Shaping a minibinder against a Streptomyces crystallin-domain protein

The target is a Streptomyces killer toxin-like beta/gamma crystallin domain-containing protein, or possibly one domain of it: MKVWHNSGKNTACFANAGVQDVDLPNAVKVSSGNNRIRFVVGGDIYTLDKWATKVDVEGQNKKLTRLRIF

The starting design is a helical minibinder of 92 residues: SQDLEDLAAAAQDFLREVKARLSSGSDRRIIDEYKARLAEAVRKDDVAAARRVLDEFLKKHGNLLGDKGRRLQRIRNQLEVLEKAVAAAASN

Folding the sequences together gives this model.
Amino acid sequence: MKVWHNSGKNTACFANAGVQDVDLPNAVKVSSGNNRIRFVVGGDIYTLDKWATKVDVEGQNKKLTRLRIF
Amino acid sequence: SQDLEDLAAAAQDFLREVKARLSSGSDRRIIDEYKARLAEAVRKDDVAAARRVLDEFLKKHGNLLGDKGRRLQRIRNQLEVLEKAVAAAASN
């Protein structure tokens, strides 16, 4: 799982199955990679199948706060 | 629980579809409020809270769904089944 955050200026990678609470401000793009994933951004819950990408995670204040790797 | 997370995610997917068809800013803000409350119920692992969020939405804002409310009602009913299963497990 890869997250482009801080309006795309930063990236974070997560590889371990399970749930994590995180603080990734201004998330704009999320890729699942080899695993099905779920994540919470600005109160929205998104689920991605493996090898998928979500673009247009919108809003300057949208923070990715929780993720699950299946 | 993962079952709660699955149902809440499905409910939010539906609510996003509804929001995409609404033109009123106040109606769209209502959808965002209920999505946020669902996410909070998941964070607290509180099945009853999630079920109550959907019950309240259906009662107060069911008019926003038009003829498409059956999908959200099914998710709400599945939350009630999960709520009862959790309660039964806690009593053992």
């Amino acid at each position: 799982m890869k997250v482009w955050h801080n309006s795309g200026k930063n990236t974070a990678c997560f590889a371990n199955a399970g749930v994590q609470d995180v603080d990734l401000p201004n998330a704009v793009k999320v890729s699942s990679g080899n695993n099905r994933i779920r994540f919470v951004v600005g109160g929205d819950i998104y689920t991605l199948d493996k090898w998928a990408t979500k673009v247009d995670v919108e809003g300057q204040n949208k923070k990715l706060t929780r993720l699950r790797i299946f | 629980s993962q079952d709660l997370e699955d149902l809440a995610a499905a409910a939010q997917d539906f609510l996003r579809e509804v929001k995409a068809r609404l033109s009123s800013g106040s109606d769209r803000r209502i959808i965002d409020e209920y999505k946020a409350r669902l996410a909070e119920a998941v964070r607290k692992d509180d099945v009853a809270a999630a079920r109550r969020v959907l019950d309240e939405f259906l009662k107060k804002h069911g008019n926003l769904l038009g003829d498409k409310g059956r999908r959200l009602q099914r998710i709400r009913n599945q939350l009630e089944v999960l709520e009862k299963a959790v309660a039964a497990a806690a009593s053992n």

The site consists mostly of target strands, spanning Arg38 to Val40, Asp44 to Thr47 and Thr65 to Arg68, with a loop at Gly42 and Gly43. Every structure, contact and outcome here comes from computer prediction, not from an assay.

At the start, Glu5 and Asp6 on the binder's first helix pair with target arginines, while binder Gln12 and Arg16 engage the region around target Asp44 and Ile45. From the binder's second helix, Lys35 reaches target Asp44 and Ala39 rests against target Gly43. Each variant is made from the current lead, initially the starting design, and its substitutions are kept only if it outranks that lead.

Q: What happens with Glu5→Trp in the first helix, plus Arg74→Glu and Arg76→Lys in the fourth?

A: The result is a predicted loss. Binder Glu5 forms salt bridges with target Arg38 and Arg68, which tryptophan cannot make, while the other two positions have no stable contact. The variant cannot be placed reliably on the target, and no single substitution can be blamed.

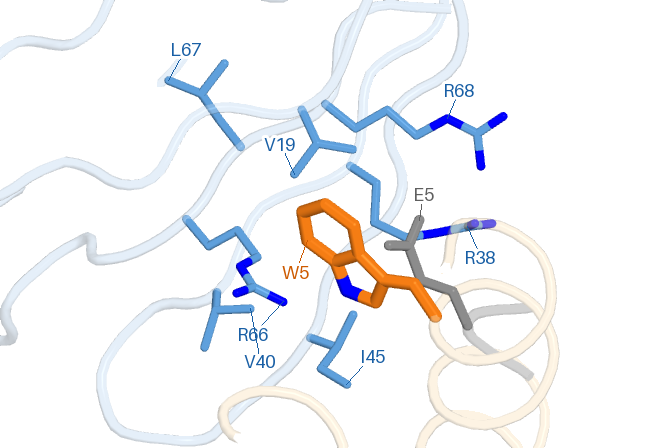
Glu5→Trp near target Arg38, Ile45 and Arg68, with the old side chain gray, the new one orange and target residues blue. These views use one predicted model apiece and draw its polar contacts as dashes; some don't hold up in repeat predictions, and the text doesn't count them.

Q: What if Glu5→Trp is paired with Arg16→Val, also in the first helix?

A: The modelled interface deteriorates sharply, with no dependable binding position. Binder Arg16 normally pairs with target Asp44, hydrogen-bonds to the Ile45 backbone and leans on Tyr46. Valine has neither the charge nor the reach for this, which may compound the change at position 5.

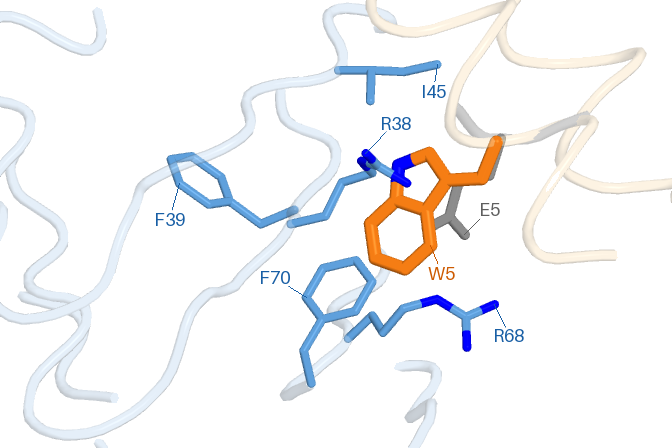
Glu5→Trp, overlaid on the earlier design's pose, beside target Arg38, Arg68 and Phe70.

Q: How do Leu4→Pro in the first helix and Glu33→Ser in the second fare?

A: This variant is less likely to bind, by the model, and its placement is uncertain. Neither original residue holds the target steadily, so contacts do not explain the loss. Proline may disturb the start of the helix, though it is not tested alone.

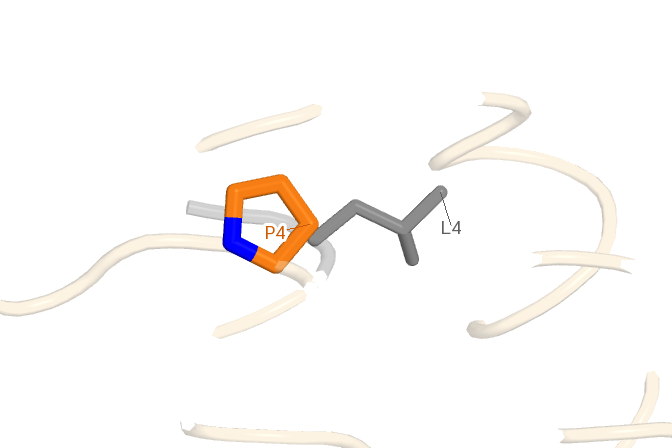
Leu4→Pro, with no target residue close enough to draw.

Q: What about Phe14→Ile in the first helix with Asn63→Ser in the third?

A: Predicted binding is essentially unchanged. Neither position engages the target consistently before or after, and a new contact between binder Gln2 and target Arg68 brings no evident benefit.

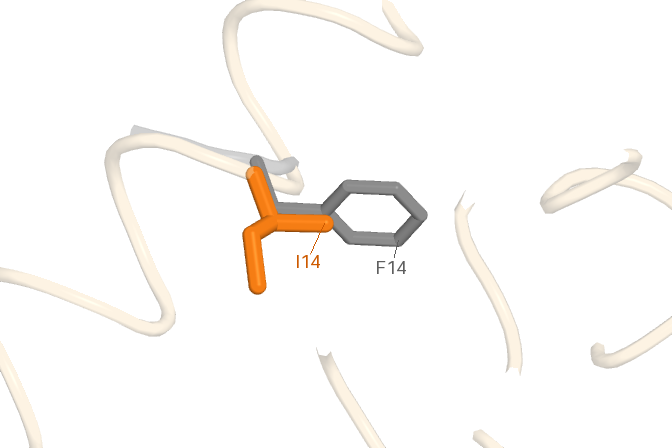
Phe14→Ile, with no target residue in drawing range.

Q: What does Gln12→Tyr do in the first helix?

A: It causes a large predicted loss. Binder Gln12 hydrogen-bonds to the backbone of target Gly43 and Ile45 and lies against Asp44 and Ile45. With tyrosine, no convincing complex emerges. A bulky ring probably cannot reproduce the bonding geometry of an amide.

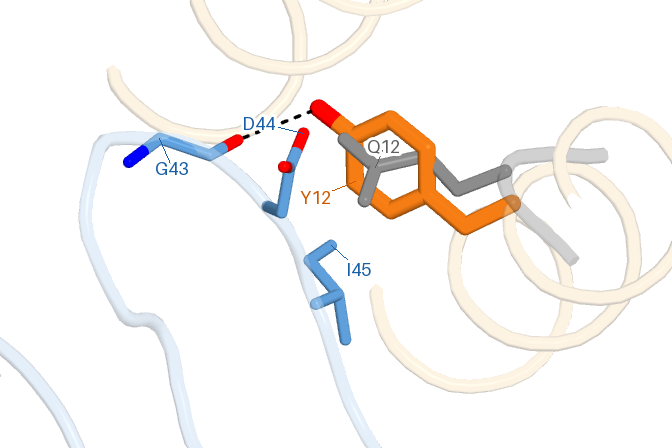
Gln12→Tyr beside target Gly43, Asp44 and Ile45.

Q: And Ala10→Glu and Gln12→Asn in the first helix, with Ala36→Leu in the second?

A: The modelled interface improves, and this becomes the current lead. Binder Asn12 keeps glutamine's backbone hydrogen bonds using a shorter side chain. Leu36 settles against target Gly43, which alanine only grazes, and binder Lys35 gains packing against target Asp44. Binder Glu10 makes no lasting contact. A closer fit around the target loop is plausible, but the credit cannot be divided.

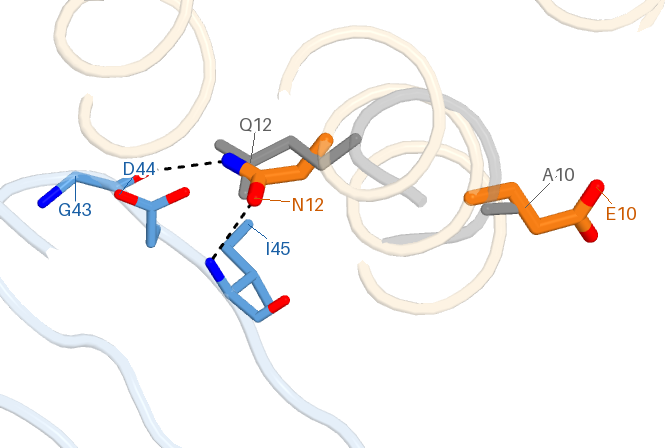
Gln12→Asn and Ala10→Glu, with target Gly43, Asp44 and Ile45.

Q: What follows from Asp13→Lys, a charge reversal in the first helix?

A: The prediction holds about level, so the substitution is not kept. Binder Asp13 only brushes target Ile45, and lysine finds no regular partner. Binder Arg16 trades its salt bridge to target Asp44 for packing, and binder Lys35 loses its packing there, with little net effect.

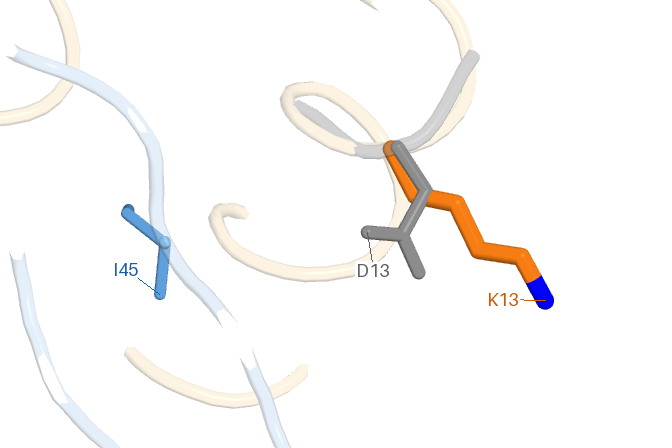
Asp13→Lys near target Ile45.

Q: How does the first helix take Glu5→Ile with Asp6→Asn?

A: The variant is expected to be a much weaker binder, and the model cannot settle where it sits. Binder Glu5 pairs with target Arg38 and Arg68, and Asp6 with Arg38. Removing both charges may leave those arginines without adequate partners, with isoleucine offering too little in return.

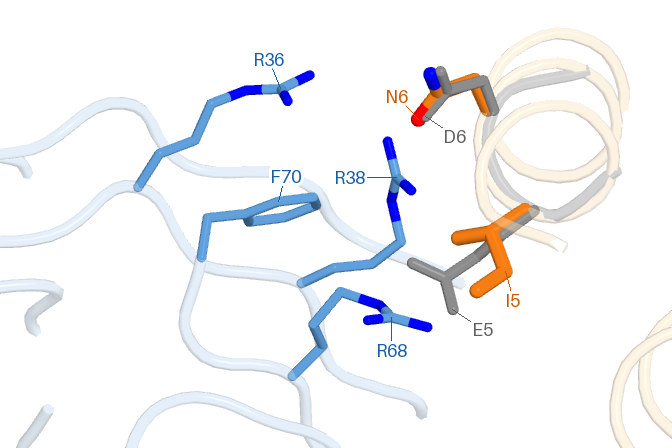
Glu5→Ile and Asp6→Asn, overlaid on the earlier design's pose, near target Arg38 and Arg68.

Q: What does Glu5→Phe do on its own?

A: It gives a predicted gain and joins the current lead. Glutamate's salt bridges disappear, but the ring still lies against target Arg38 and Arg68 and also reaches Phe39, Val40, Ile45 and Arg66. Binder Asp3 and Asp6 now pair with target Arg68, and binder Ala9 meets target Ile45. Packing is lost between binder Gln2 and target Phe70, and between binder Lys35 and target Asp44. The ring appears to cover a nonpolar patch while neighbouring acids take over the charge pairing.

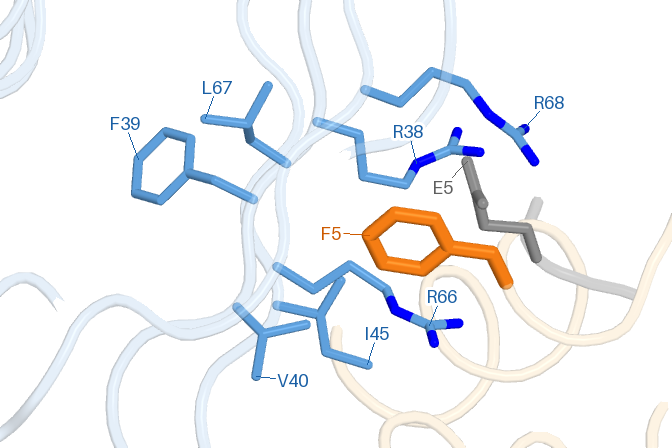
Glu5→Phe among target Arg38, Phe39, Val40, Ile45, Arg66 and Arg68.

Q: What about Arg16→Trp, farther along that helix?

A: Binding becomes less likely, by the model. Tryptophan keeps none of arginine's contacts with target Asp44, Ile45 and Tyr46, and an added contact between binder Phe5 and target Leu67 does not compensate. The position seems suited to a long, positively charged hydrogen-bond donor.

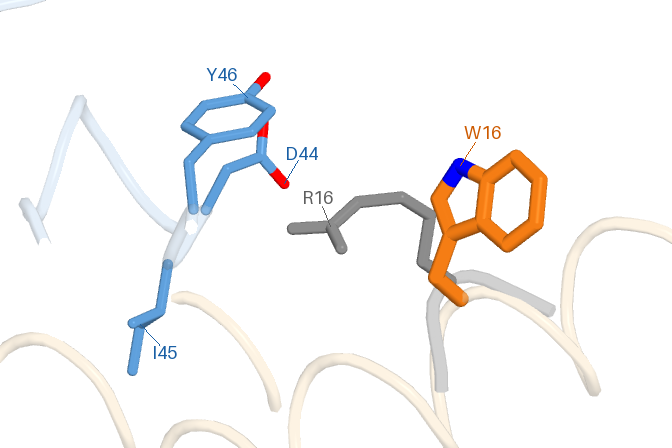
Arg16→Trp with target Asp44, Ile45 and Tyr46.

Q: What comes of Phe5→Met and Asp13→Thr in the first helix, with Arg43→His in the second?

A: A large predicted loss follows, with no trustworthy arrangement of the complex. In the current lead, Phe5 covers a broad patch, Asp13 skims target Ile45 and Arg43 touches target Thr65. Flexible methionine may replace the flat ring poorly, but the other substitutions could contribute.

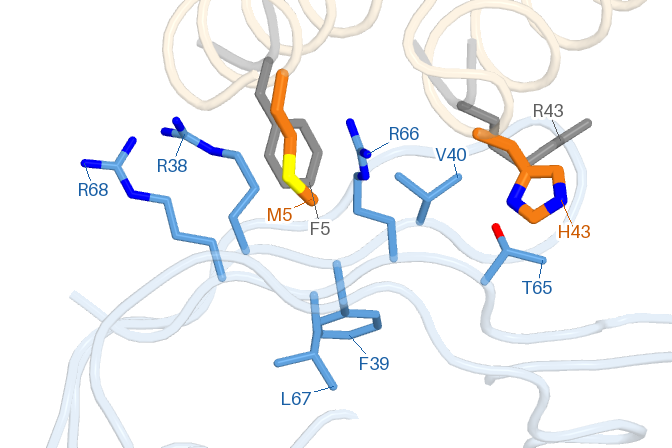
Phe5→Met and Arg43→His, with target Arg38, Val40, Thr65 and Arg68.

Q: How does Arg74→Glu fare alone in the fourth helix?

A: The model sees no appreciable change, and the current lead stays. Neither side chain has a stable target contact, which fits the result. Binder Arg43 loses touch with target Thr65 at little apparent cost.

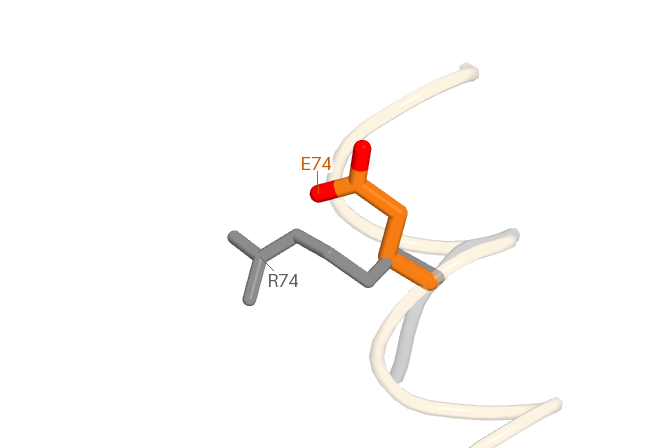
Arg74→Glu, with no target residue near enough to show.

Q: What is the effect of Asp3→Glu, in the loop before the first helix?

A: The modelled interface deteriorates greatly. Binder Asp3 forms a salt bridge with target Arg68, whereas glutamate holds no steady contact despite its identical charge. Binder Gln2 picks up contacts with target Val19 and Arg68. Side-chain length seems to matter here, although the lost bridge may not explain so large a drop.

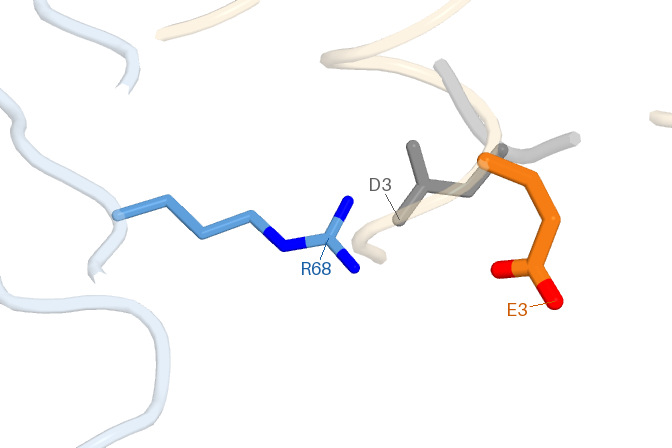
Asp3→Glu near target Arg68.

Q: And Val42→Ile in the second helix?

A: This variant is expected to be a weaker binder. A backbone hydrogen bond from binder Val42 to target Arg66 gives way to simple packing, and binder Arg43 leaves target Thr65. The extra methyl group may nudge the helix out of bonding position.

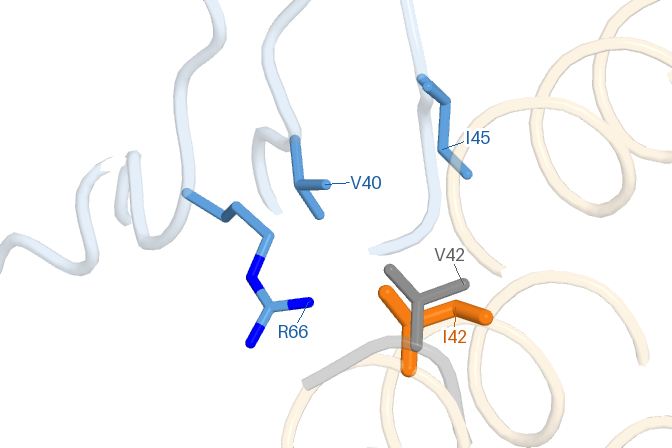
Val42→Ile beside target Val40, Ile45 and Arg66.

Q: What do Asn12→Trp, Arg16→Phe and Lys35→His do across the first two helices?

A: They make binding far less likely, by the model, and leave the binder's position unresolved. The original residues supply hydrogen bonds to the backbone of target Gly43 and Ile45 and salt bridges to Asp44. Aromatic replacements probably dismantle this polar network.

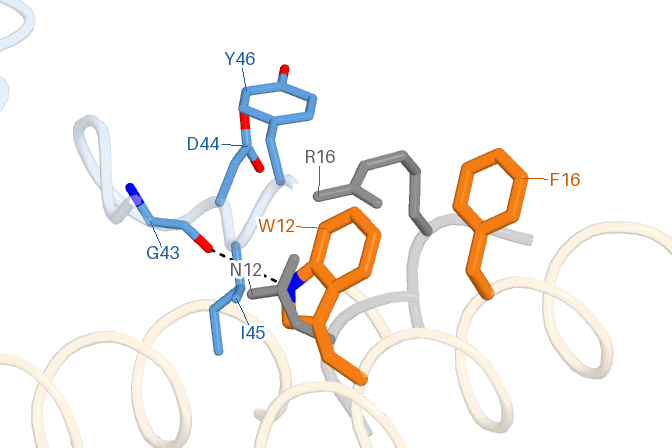
Asn12→Trp and Arg16→Phe, with target Gly43, Asp44, Ile45 and Tyr46.

Q: What if the only substitution is Asn12→Val?

A: The predicted loss is large. Valine still touches target Ile45, but its side chain cannot hydrogen-bond to the backbone there or at Gly43. New packing of binder Phe5 against target Leu67 and binder Val42 against target Arg66 does not make up for it, suggesting that the amide's bonds are central.

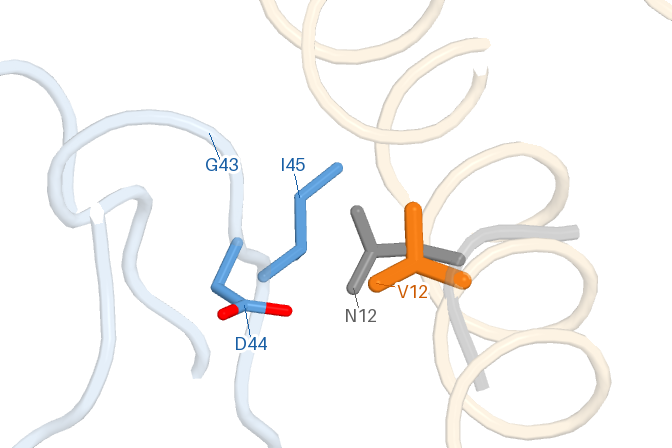
Asn12→Val next to target Gly43, Asp44 and Ile45.

Q: How about Ala8→Ser and Asn12→Leu in the first helix, with Arg43→Leu in the second?

A: A much weaker binder is expected. Binder Ser8, like alanine, only grazes target Ile45. Leu12 keeps asparagine's packing but loses its hydrogen bonds, and binder Leu36 parts from target Gly43. Binder Leu43 exchanges contact with target Thr65 for Val40 and Arg66, including a backbone hydrogen bond to Arg66. The missing amide is the likeliest cause, given the valine result.

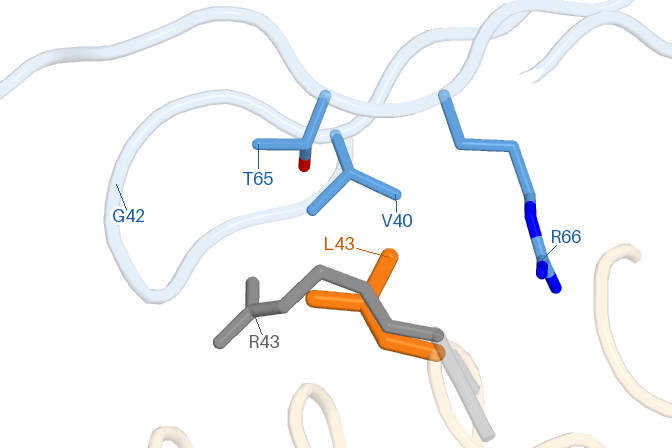
Arg43→Leu near target Val40, Gly42, Thr65 and Arg66.

Q: What happens with Ala8→Glu in the first helix and Asp45→Lys in the loop after the second?

A: The modelled interface deteriorates severely, and no reliable placement remains. Binder Asp45 pairs with target Arg66, so lysine could turn attraction into repulsion. Glutamate at position 8 may also crowd a charge against nonpolar target Ile45, which alanine scarcely reaches. Either or both could be responsible.

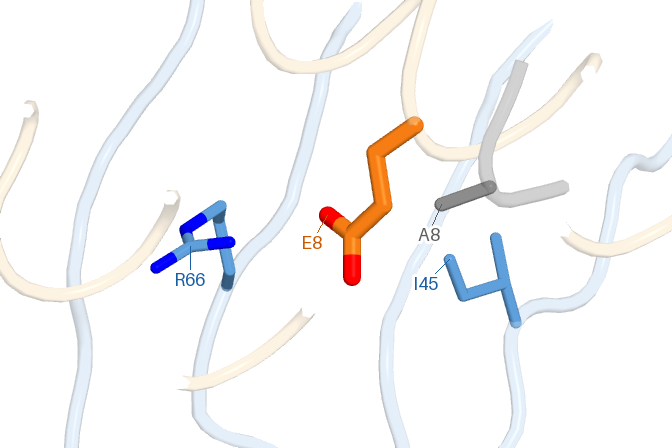
Ala8→Glu with target Ile45 and Arg66.

Q: What do Asp6→Glu in the first helix and Arg43→Asp in the second bring?

A: They bring a predicted gain, and both enter the current lead. Binder Glu6 rests against target Arg38, giving up aspartate's salt bridges to Arg38 and Arg68. Where binder Arg43 merely touches target Thr65, Asp43 hydrogen-bonds to it and adds a backbone hydrogen bond to Arg66. A short acid may suit this positively charged neighbourhood, but neither substitution is tested alone.

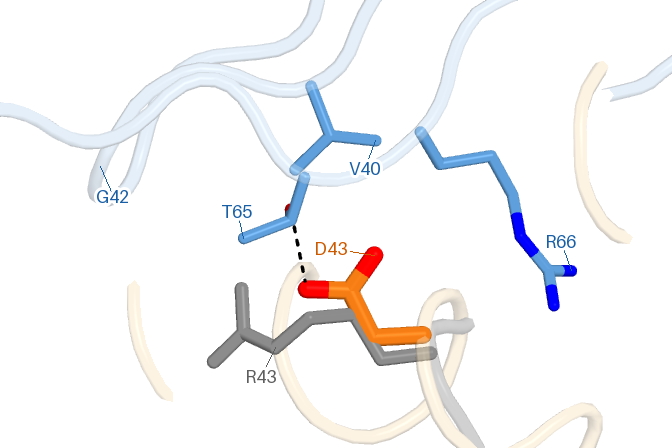
Arg43→Asp beside target Val40, Gly42, Thr65 and Arg66.

That variant is the best overall, with a confidently modelled interface and a large predicted gain over the start. It carries Glu5→Phe, Asp6→Glu, Ala10→Glu, Gln12→Asn, Ala36→Leu and Arg43→Asp.

Its sequence is: SQDLFELAAEANDFLREVKARLSSGSDRRIIDEYKLRLAEAVDKDDVAAARRVLDEFLKKHGNLLGDKGRRLQRIRNQLEVLEKAVAAAASN

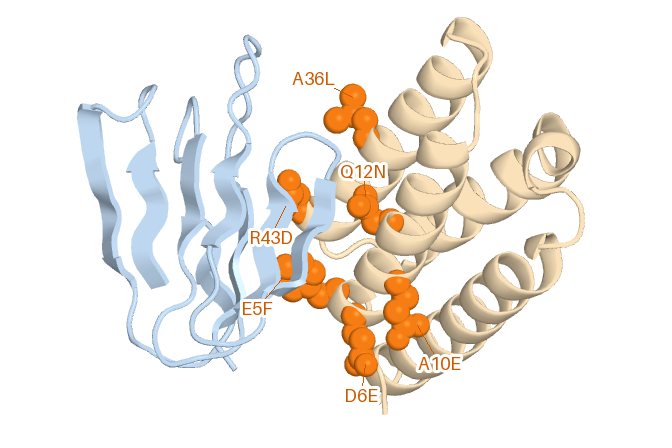
The whole final complex, with the target pale blue, the binder pale orange and side chains that differ from the start as orange spheres.

For this target, the predictions favor a nonpolar anchor surrounded by well-placed polar contacts. On the binder's first helix, that means phenylalanine at 5, covering target Val40, Ile45 and the adjacent arginines, with Ala9 alongside. It also means an amide at 12, asparagine or glutamine, for the backbone of target Gly43 and Ile45, and arginine at 16 for target Asp44, Ile45 and Tyr46.

On the second helix, the favored design sets Lys35, Leu36 and Ala39 against target Gly43, with Lys35 also pairing with Asp44, while binder Val42 and Asp43 hydrogen-bond to the target strand at Thr65 and Arg66. Binder aspartates at 3 and 45 meet target Arg68 and Arg66, respectively.

The predictions argue against aromatic or aliphatic replacements at 12 and 16, and against even small extensions at 3 and 42. Combined substitutions also suggest, less firmly, avoiding proline at 4, removal of the acids at 5 and 6 together, and glutamate at 8 with lysine at 45. Tryptophan, isoleucine and methionine at 5 appear only in losing combinations, so phenylalanine remains the best-supported choice there.